Designing a nanobody against Internal virion protein A

The target is Internal virion protein A: MITFTDLREAGTEQTLAWLTALSENLRPSDRDEIAATHDLDPLLSLTTSVMLSDMAWIIHADGAPVAVFGCASSGCPGSGLVWMMGTPAMDVRPTALGIARATLPYLRRMHALYPCLWNHIDARNEKSMTWLRWSGFRLLEAHPEHGRERRLFFTFARYDPHV

The starting nanobody, numbered sequentially along its chain, is: QVQLVESGGGSVQAGGSLRLSCAASGKISDIRMLGWFRQAPGKEREGVAALFLKNGFTYYADSVKGRFTVSLDNAKNTVYLQMNSLKPEDTALYYCAALGPTDDPDSPHGVVMYWGQGTQVTVSA

Structure prediction before any mutation:
């Protein structure tokens, strides 16, 4: 059973407990992406992402936290940064398909704030790139020396389909 | 655009206390997070404590929870780390850090981490 909890409505202690659990079992690809982009450890990176977001949700599968995602201002009107991190359990079928379908209404909520949702993705993160394409995101320009480890990233974007 | 200057490091016996200070200057009105990181010899830099200015949330690494307290003096634009019950494992170079504005379009949320020079903390057994 897949459920979504709004982190802006959740208590701080409960939120930190879920983020701690996620940080201890992040997908290797997400852990590698964090290391390539920031000097923050995984828990602080997740906490920072949540605290800076306008909207954020945690996903549970069968009662266990498996992913967290949200959006934040990019600094440009009409565009927002979207992000998602999770555990290997989010990629296992049928959970992966259930998450992908259930997340689409939340993308619509984010588009109410930001007609364009975008960010950068580590080229090594093939699972997330597959999910992005399935969800209607498009991969755009390459950035061969992105982040503190100077690695290949792609820009990805999704535009509100009702505009 | 943000400058950070740490002070208060030094040597102390196990069980002792130290208070680190970090004075922030420059374009400080848009700082979103102020925090402390540390790096022991041969280890990766790790987050110790952070204060998120928008909502007042405080983060502590598990290894320091209950012993360290982060606080801010808005009048002096100074963040503090009160370190109590110090252990030899706390020996490290401690860095003040701020998440603040940048012009770099590739930076998430239009921000980047600014770092101080570091101050050494040494805890003797």
């Amino acid at each position: 059973m897949i459920t979504f909890t709004d982190l802006r409505e959740a208590g701080t202690e409960q939120t930190l407990a879920w983020l701690t659990a996620l940080s201890e079992n992040l997908r290797p690809s997400d852990r590698d992406e964090i290391a390539a982009t920031h000097d923050l450890d995984p828990l602080l990176s997740l906490t920072t992402s949540v605290m800076l977001s306008d909207m954020a949700w945690i996903i549970h599968a069968d009662g266990a936290p498996v992913a967290v995602f949200g959006c934040a201002s990019s600094g440009c009107p009409g565009s927002g940064l979207v992000w998602m991190m999770g555990t290997p359990a989010m990629d296992v079928r049928p959970t992966a398909l259930g998450i992908a379908r259930a997340t689409l209404p939340y993308l619509r909520r984010m588009h109410a704030l930001y007609p364009c949702l975008w960010n950068h993705i580590d080229a090594r993160n093939e699972k997330s790139m597959t999910w992005l394409r399935w969800s209607g995101f498009r991969l755009l320009e390459a950035h061969p020396e992105h982040g503190r480890e100077r690695r290949l990233f792609f820009t990805f974007a999704r535009y509100d389909p009702h505009v | 655009q943000v400058q950070l200057v740490e002070s208060g490091g030094g040597s102390v016996q196990a069980g002792g206390s130290l208070r680190l200070s970090c004075a922030a200057s420059g374009k400080i009105s848009d700082i979103r997070m102020l925090g402390w990181f540390r790096q022991a010899p041969g280890k990766e830099r790790e987050g110790v404590a952070a204060l998120f200015l928008k909502n007042g949330f405080t983060y502590y690494a598990d290894s320091v929870k209950g012993r360290f307290t982060v606080s801010l003096d808005n009048a002096k634009n100074t963040v503090y780390l009160q370190m109590n019950s110090l252990k030899p494992e706390d020996t490290a170079l401690y860095y003040c850090a701020a998440l603040g504005p940048t012009d770099d379009p590739d930076s998430p949320h239009g921000v980047v981490m600014y770092w101080g020079q570091g101050t050494q903390v040494t805890v003797s057994a």

All structures and binding outcomes here are predictions from a modeled interface, not measurements.

1. What happens with arginine in place of Tyr59, in the binder's CDR2 loop? The substitution is predicted to weaken binding greatly. Tyrosine rests against the target's Leu43 and Leu44, whereas the arginine mutant cannot be placed on the target with confidence. A flexible, charged side chain is probably a poor replacement for a ring lying on leucines. The starting design remains the running best.

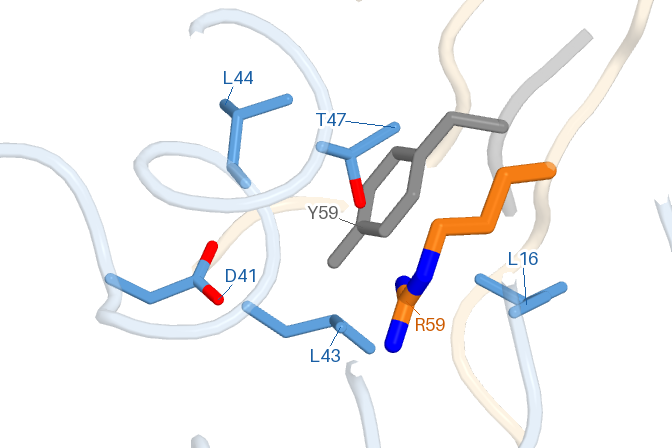
Arginine (orange) in place of Tyr59 (gray), with target residues including Leu43 and Leu44 in blue. Throughout, dashed lines are the polar contacts of just the one model drawn; a bond that most other predictions lack is treated as absent in the text.

2. How does the binder fare with threonine in place of Phe57, also in CDR2? It scores far below the running best. Phenylalanine covers a largely nonpolar patch formed by the target's Thr12, Leu16, Thr47 and Met51, and with threonine no reliable complex emerges. The short, partly polar side chain presumably cannot span that patch, so Phe57 stays.

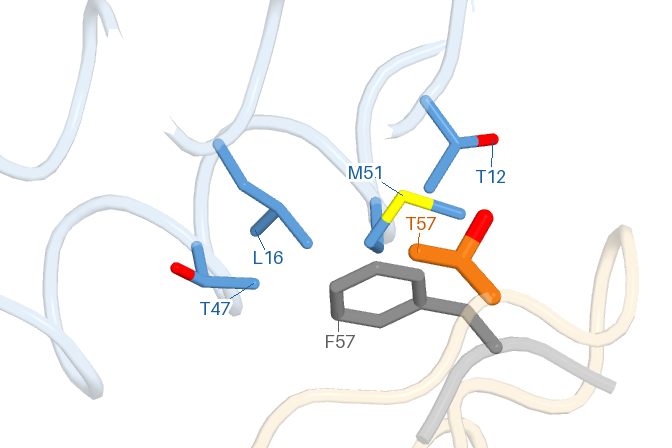
Threonine in place of Phe57, shown with the target's Thr12, Leu16, Thr47 and Met51.

3. What does isoleucine in place of the binder's Tyr59 do? Computed binding goes down sharply, and the mutant is set aside. Isoleucine is hydrophobic, like the target's Leu43 and Leu44 that tyrosine touches, yet the model finds no convincing way to dock it. This suggests that shape and reach matter here as well as nonpolar character.

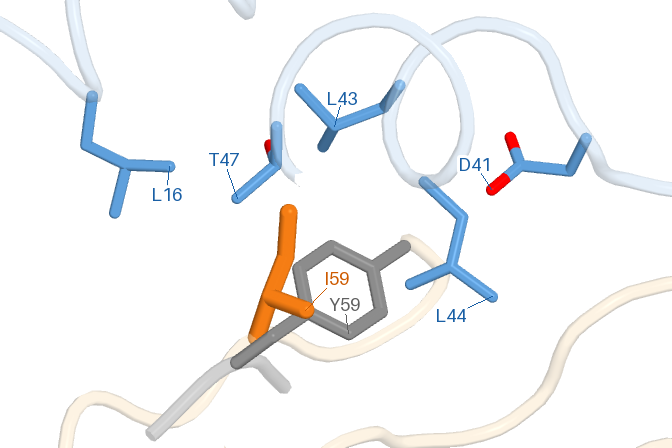
Isoleucine in place of Tyr59, near the target's Leu16, Leu43, Leu44 and Thr47.

4. And what of glutamine in place of Tyr59? By the model, this mutant is far less likely to bind. Its position on the target is uncertain, so nothing can be seen to replace tyrosine's contact with the target's Leu43 and Leu44. Glutamine can form hydrogen bonds, as tyrosine can, but it lacks the broad ring that these leucines seem to favor. Tyr59 is retained.

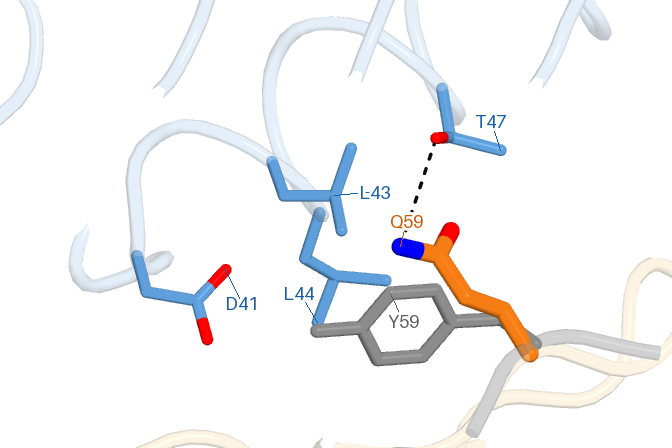
Glutamine in place of Tyr59, with the target's Asp41, Leu43, Leu44 and Thr47.

5. How does leucine in place of Phe52, in the binder's CDR2, compare with the running best? It is predicted to be very harmful and is dropped. The phenyl ring lies along a target helix at Thr47, Thr48 and Met51, while the leucine mutant has no dependable bound arrangement. A smaller, branched side chain may cover this stretch of helix less well than a flat ring.

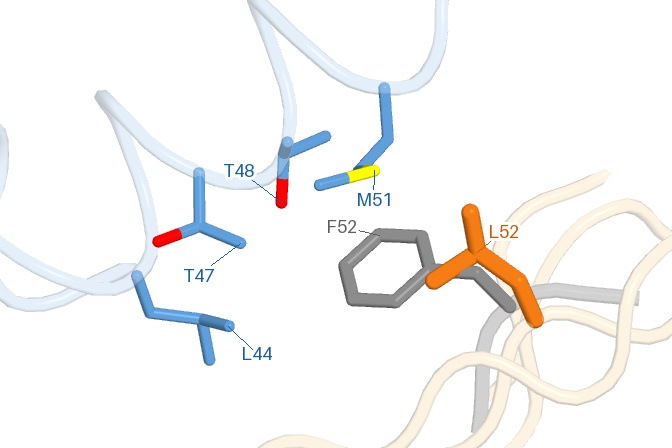
Leucine in place of Phe52, laid onto the earlier design's pose beside the target's Thr47, Thr48 and Met51.

6. What is the effect of tryptophan in place of Asp106, in the binder's CDR3 loop? It is predicted to be harmless, scoring about level with the running best. Aspartate only grazes the target's His143 and His146, whereas tryptophan settles against both and reaches His120 too. The added contact brings no clear gain, for reasons the contacts do not reveal, and Asp106 stays.

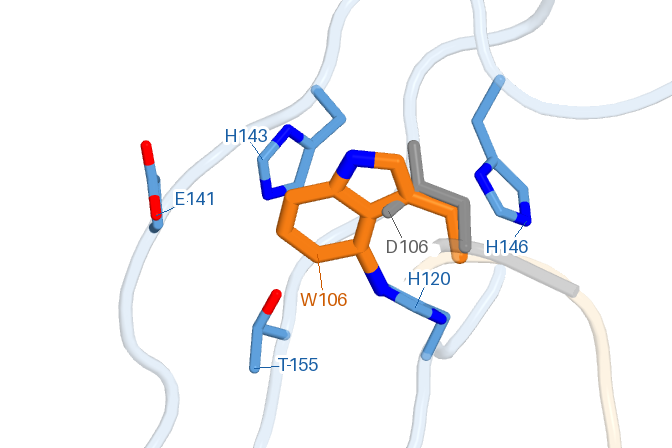
Tryptophan in place of Asp106, with target residues including His120, His143 and His146.

7. What follows from tyrosine in place of Arg32, in the binder's CDR1 loop? Computed binding goes down steeply, leaving the running best unchanged. Arginine leans on the target's Leu52, and the tyrosine mutant yields no trustworthy complex. Arginine's long carbon stem can suit a leucine, but so can an aromatic ring, so this contact alone does not explain the loss.

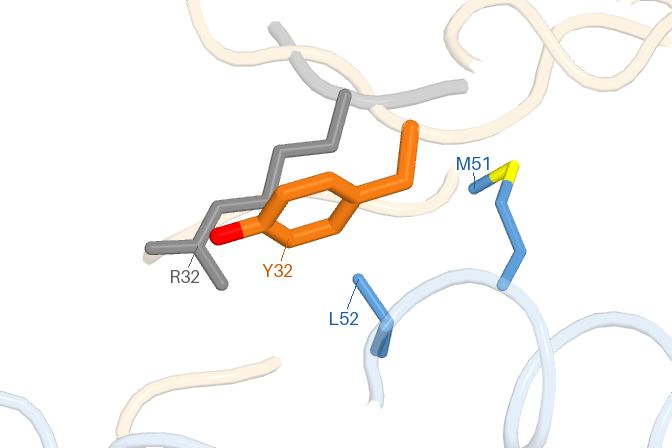
Tyrosine in place of Arg32, beside the target's Met51 and Leu52.

8. How does the binder fare with glycine in place of His109, in CDR3? It scores far above the running best. Histidine sat against the target's Leu81, while glycine only brushes the target's Trp118, and the whole binder shifts. In CDR2, Lys54 gains a salt bridge to the target's Asp54, and Asn55 gains a hydrogen bond to the backbone of the target's Met51. Removing the side chain, or loosening the loop, may let the binder seat itself better. This mutant becomes the running best.

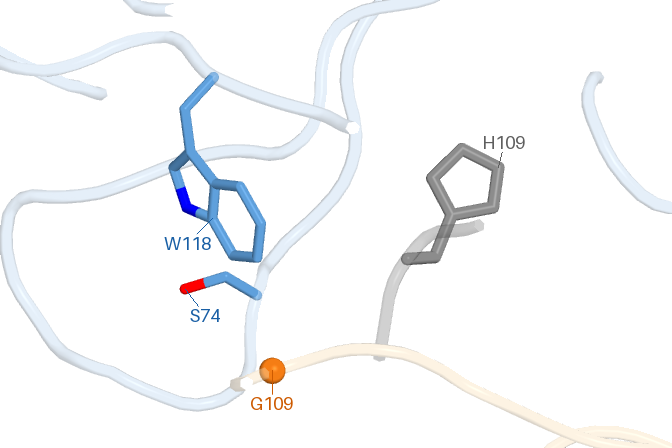
Glycine in place of His109, with the old binder laid onto the new pose near the target's Ser74 and Trp118.

9. With Gly109 carried forward, what does asparagine in place of the binder's Asp106 do? Computed binding holds about steady. Where aspartate skims the target's His143 and His146, asparagine meets Glu145 and makes a backbone hydrogen bond to His146. The negative charge appears dispensable in this design, but removing it offers no clear advantage, and the substitution is not kept.

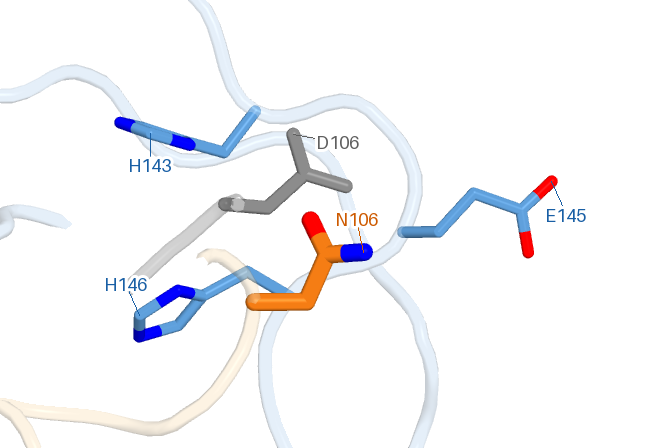
Asparagine in place of Asp106, with the target's His143, Glu145 and His146.

10. What happens with serine in place of the binder's Arg32? This is predicted to weaken binding severely. Arginine touches the target's Leu52, whereas the serine mutant cannot be docked with any certainty. Since both small serine and bulky tyrosine do poorly, the position may depend on arginine's combination of length, flexibility and charge. Arg32 is retained.

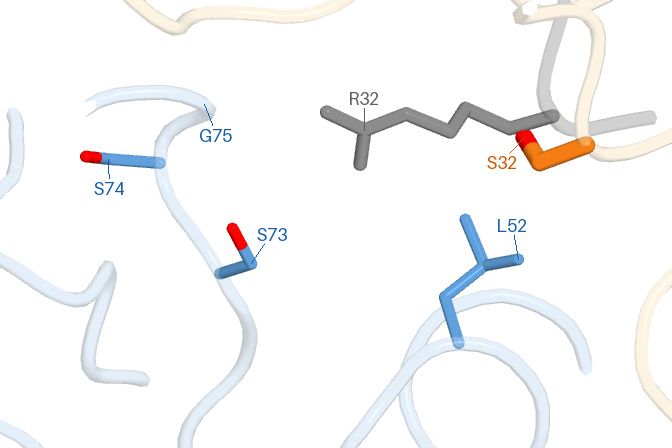
Serine in place of Arg32, shown with the target's Leu52, Ser73, Ser74 and Gly75.

11. How does tyrosine in place of the binder's Phe52 compare with the running best? It is predicted to strengthen binding. The ring keeps its contacts with the target's Thr47, Thr48 and Met51, and the residue now forms a hydrogen bond to Thr48. In CDR3, the binder's Pro108 also comes to rest against the target's Thr37, His38 and His146. Tyrosine probably suits this partly polar helix face because it preserves the ring while offering a hydroxyl group to threonine. Tyr52 joins Gly109 in the running best.

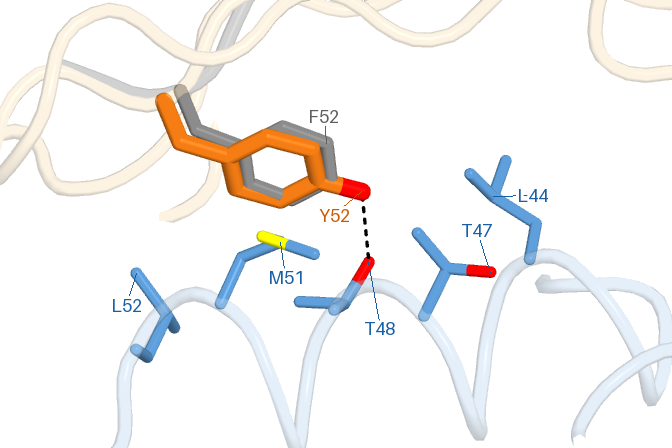
Tyrosine in place of Phe52, with target residues including Thr47, Thr48 and Met51.

12. What is the effect of arginine in place of Lys54, in the binder's CDR2? The mutant scores about the same as the running best. Arginine preserves the salt bridge to the target's Asp54, lies against that residue and Leu52, and hydrogen-bonds to the backbone of Ser53. Meanwhile, the binder's Asp106 loses a hydrogen bond to the target's His143, and the backbone of Gly109 loses its bond to the target's His120. The gains and losses may cancel, and Lys54 stays.

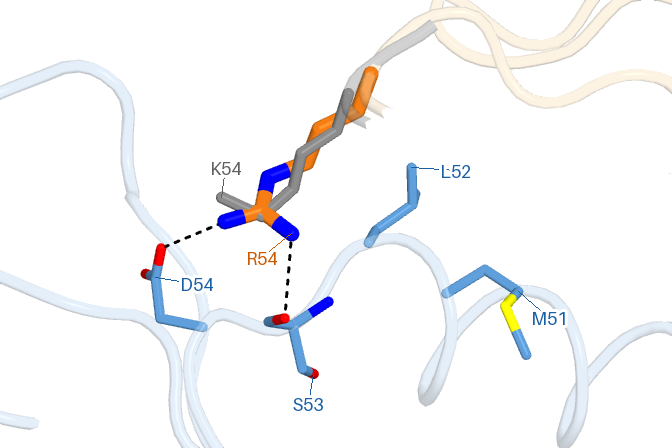
Arginine in place of the binder's Lys54, beside the target's Met51, Leu52, Ser53 and Asp54.

13. What does tryptophan in place of the binder's Tyr52 do? The model makes this mutant much less likely to bind. Tyrosine fits against the target's Thr47, Thr48 and Met51 and hydrogen-bonds to Thr48, but tryptophan leaves the complex poorly defined. Its fused rings may be too large. Together with the leucine result, this points to a site shaped for a six-membered ring, and Tyr52 is kept.

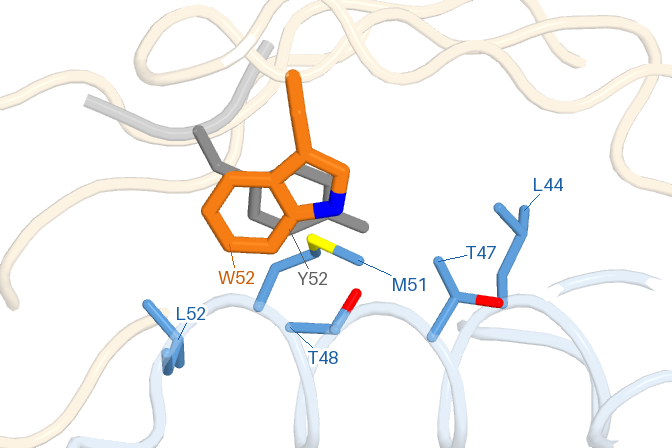
Tryptophan in place of Tyr52, near the target's Thr47, Thr48, Met51 and Leu52.

14. What follows from alanine in place of the binder's Tyr59? The substitution is predicted to be very harmful and is discarded. In the running best, tyrosine contacts the target's Leu43, Leu44 and Thr47, while the alanine mutant has no reliable placement. A methyl group presumably leaves most of that surface uncovered. Like arginine, isoleucine and glutamine, alanine lacks an aromatic ring, which may be their shared shortcoming.

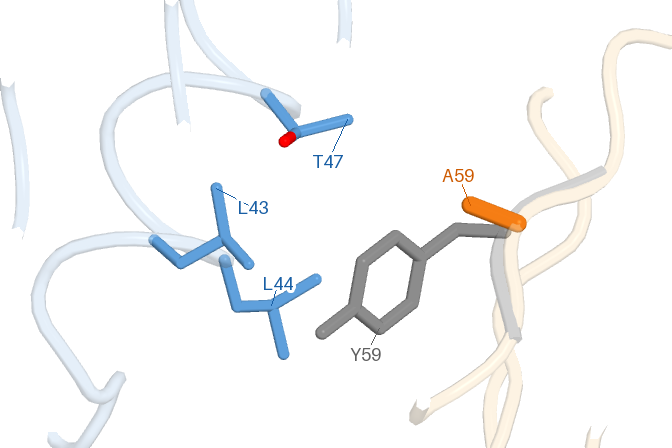
Alanine in place of Tyr59, laid onto the earlier design's pose with the target's Leu43, Leu44 and Thr47.

15. How does the binder fare with threonine in place of Val111, in CDR3? Computed binding goes up. Valine hardly reaches the target's His38, whereas threonine hydrogen-bonds to it through both backbone and side chain. Along the loop, the binder's Asp104 and Asp106 gain salt bridges to the target's Arg150, and Ser107 gains a hydrogen bond to the target's His146. In exchange, Asp106 gives up its hydrogen bond to the target's His143, and Pro108 leaves the target's Thr37 and His38. Threonine offers a hydroxyl in a side chain of valine's size, which plausibly helps settle the loop against this polar surface. Thr111 is carried forward.

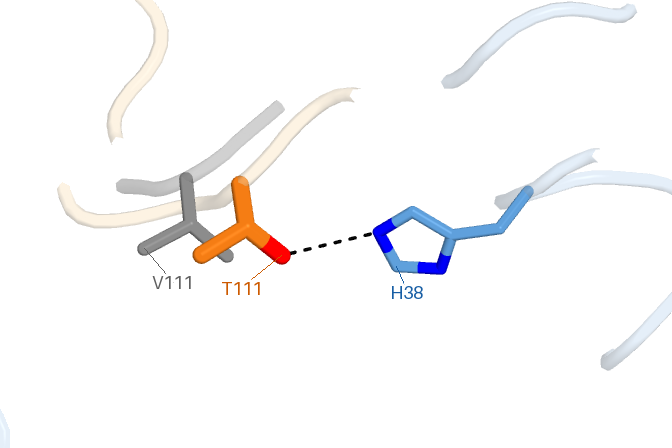
Threonine in place of Val111, beside the target's His38.

The best design overall has tyrosine in place of Phe52, glycine in place of His109 and threonine in place of Val111. It scores far above the starting nanobody, and its interface is modeled with confidence.

Its sequence is: QVQLVESGGGSVQAGGSLRLSCAASGKISDIRMLGWFRQAPGKEREGVAALYLKNGFTYYADSVKGRFTVSLDNAKNTVYLQMNSLKPEDTALYYCAALGPTDDPDSPGGTVMYWGQGTQVTVSA

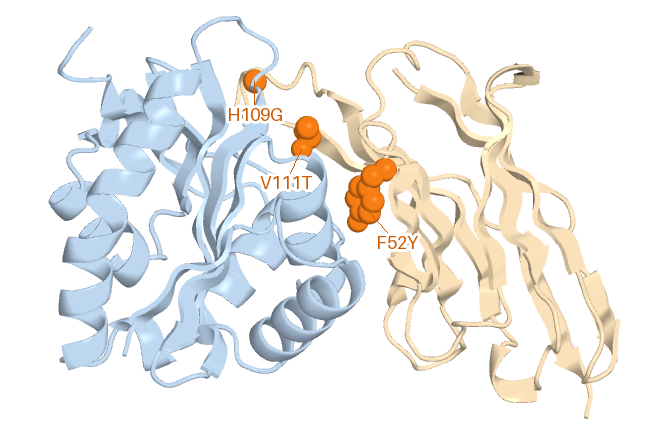
The whole final complex, with the target in pale blue, the binder in pale orange and the side chains that differ from the start as orange spheres.

What does this target want from a binder? The predictions favor aromatic CDR2 side chains against its helices: Tyr59 on the target's Leu43 and Leu44, Phe57 on its Thr12, Leu16 and Met51, and Tyr52 on its Thr47, Thr48, Met51 and Leu52, with a hydrogen bond to Thr48. They also favor keeping the binder's Arg32 beside the target's Leu52, while either lysine or arginine at binder position 54 can pair with the target's Asp54. The binder's Phe37, Met113 and Trp115 add contact around the target's Asp39 and Leu40, though their importance is untested.

In CDR3, the predictions favor glycine over histidine at position 109, and a small hydrogen-bonding threonine at 111 facing the target's His38. The binder's Asp104 and Asp106 end up paired with the target's Arg150. Position 106 tolerates tryptophan and asparagine in designs without that pairing, but may be less forgiving once it forms.

By the model, the things to avoid are losing the ring at binder position 52, 57 or 59, enlarging it to tryptophan at 52, and exchanging Arg32 for tyrosine or serine. Extra local contact is no guarantee of better computed binding, so each substitution is best judged by what it does across the whole interface.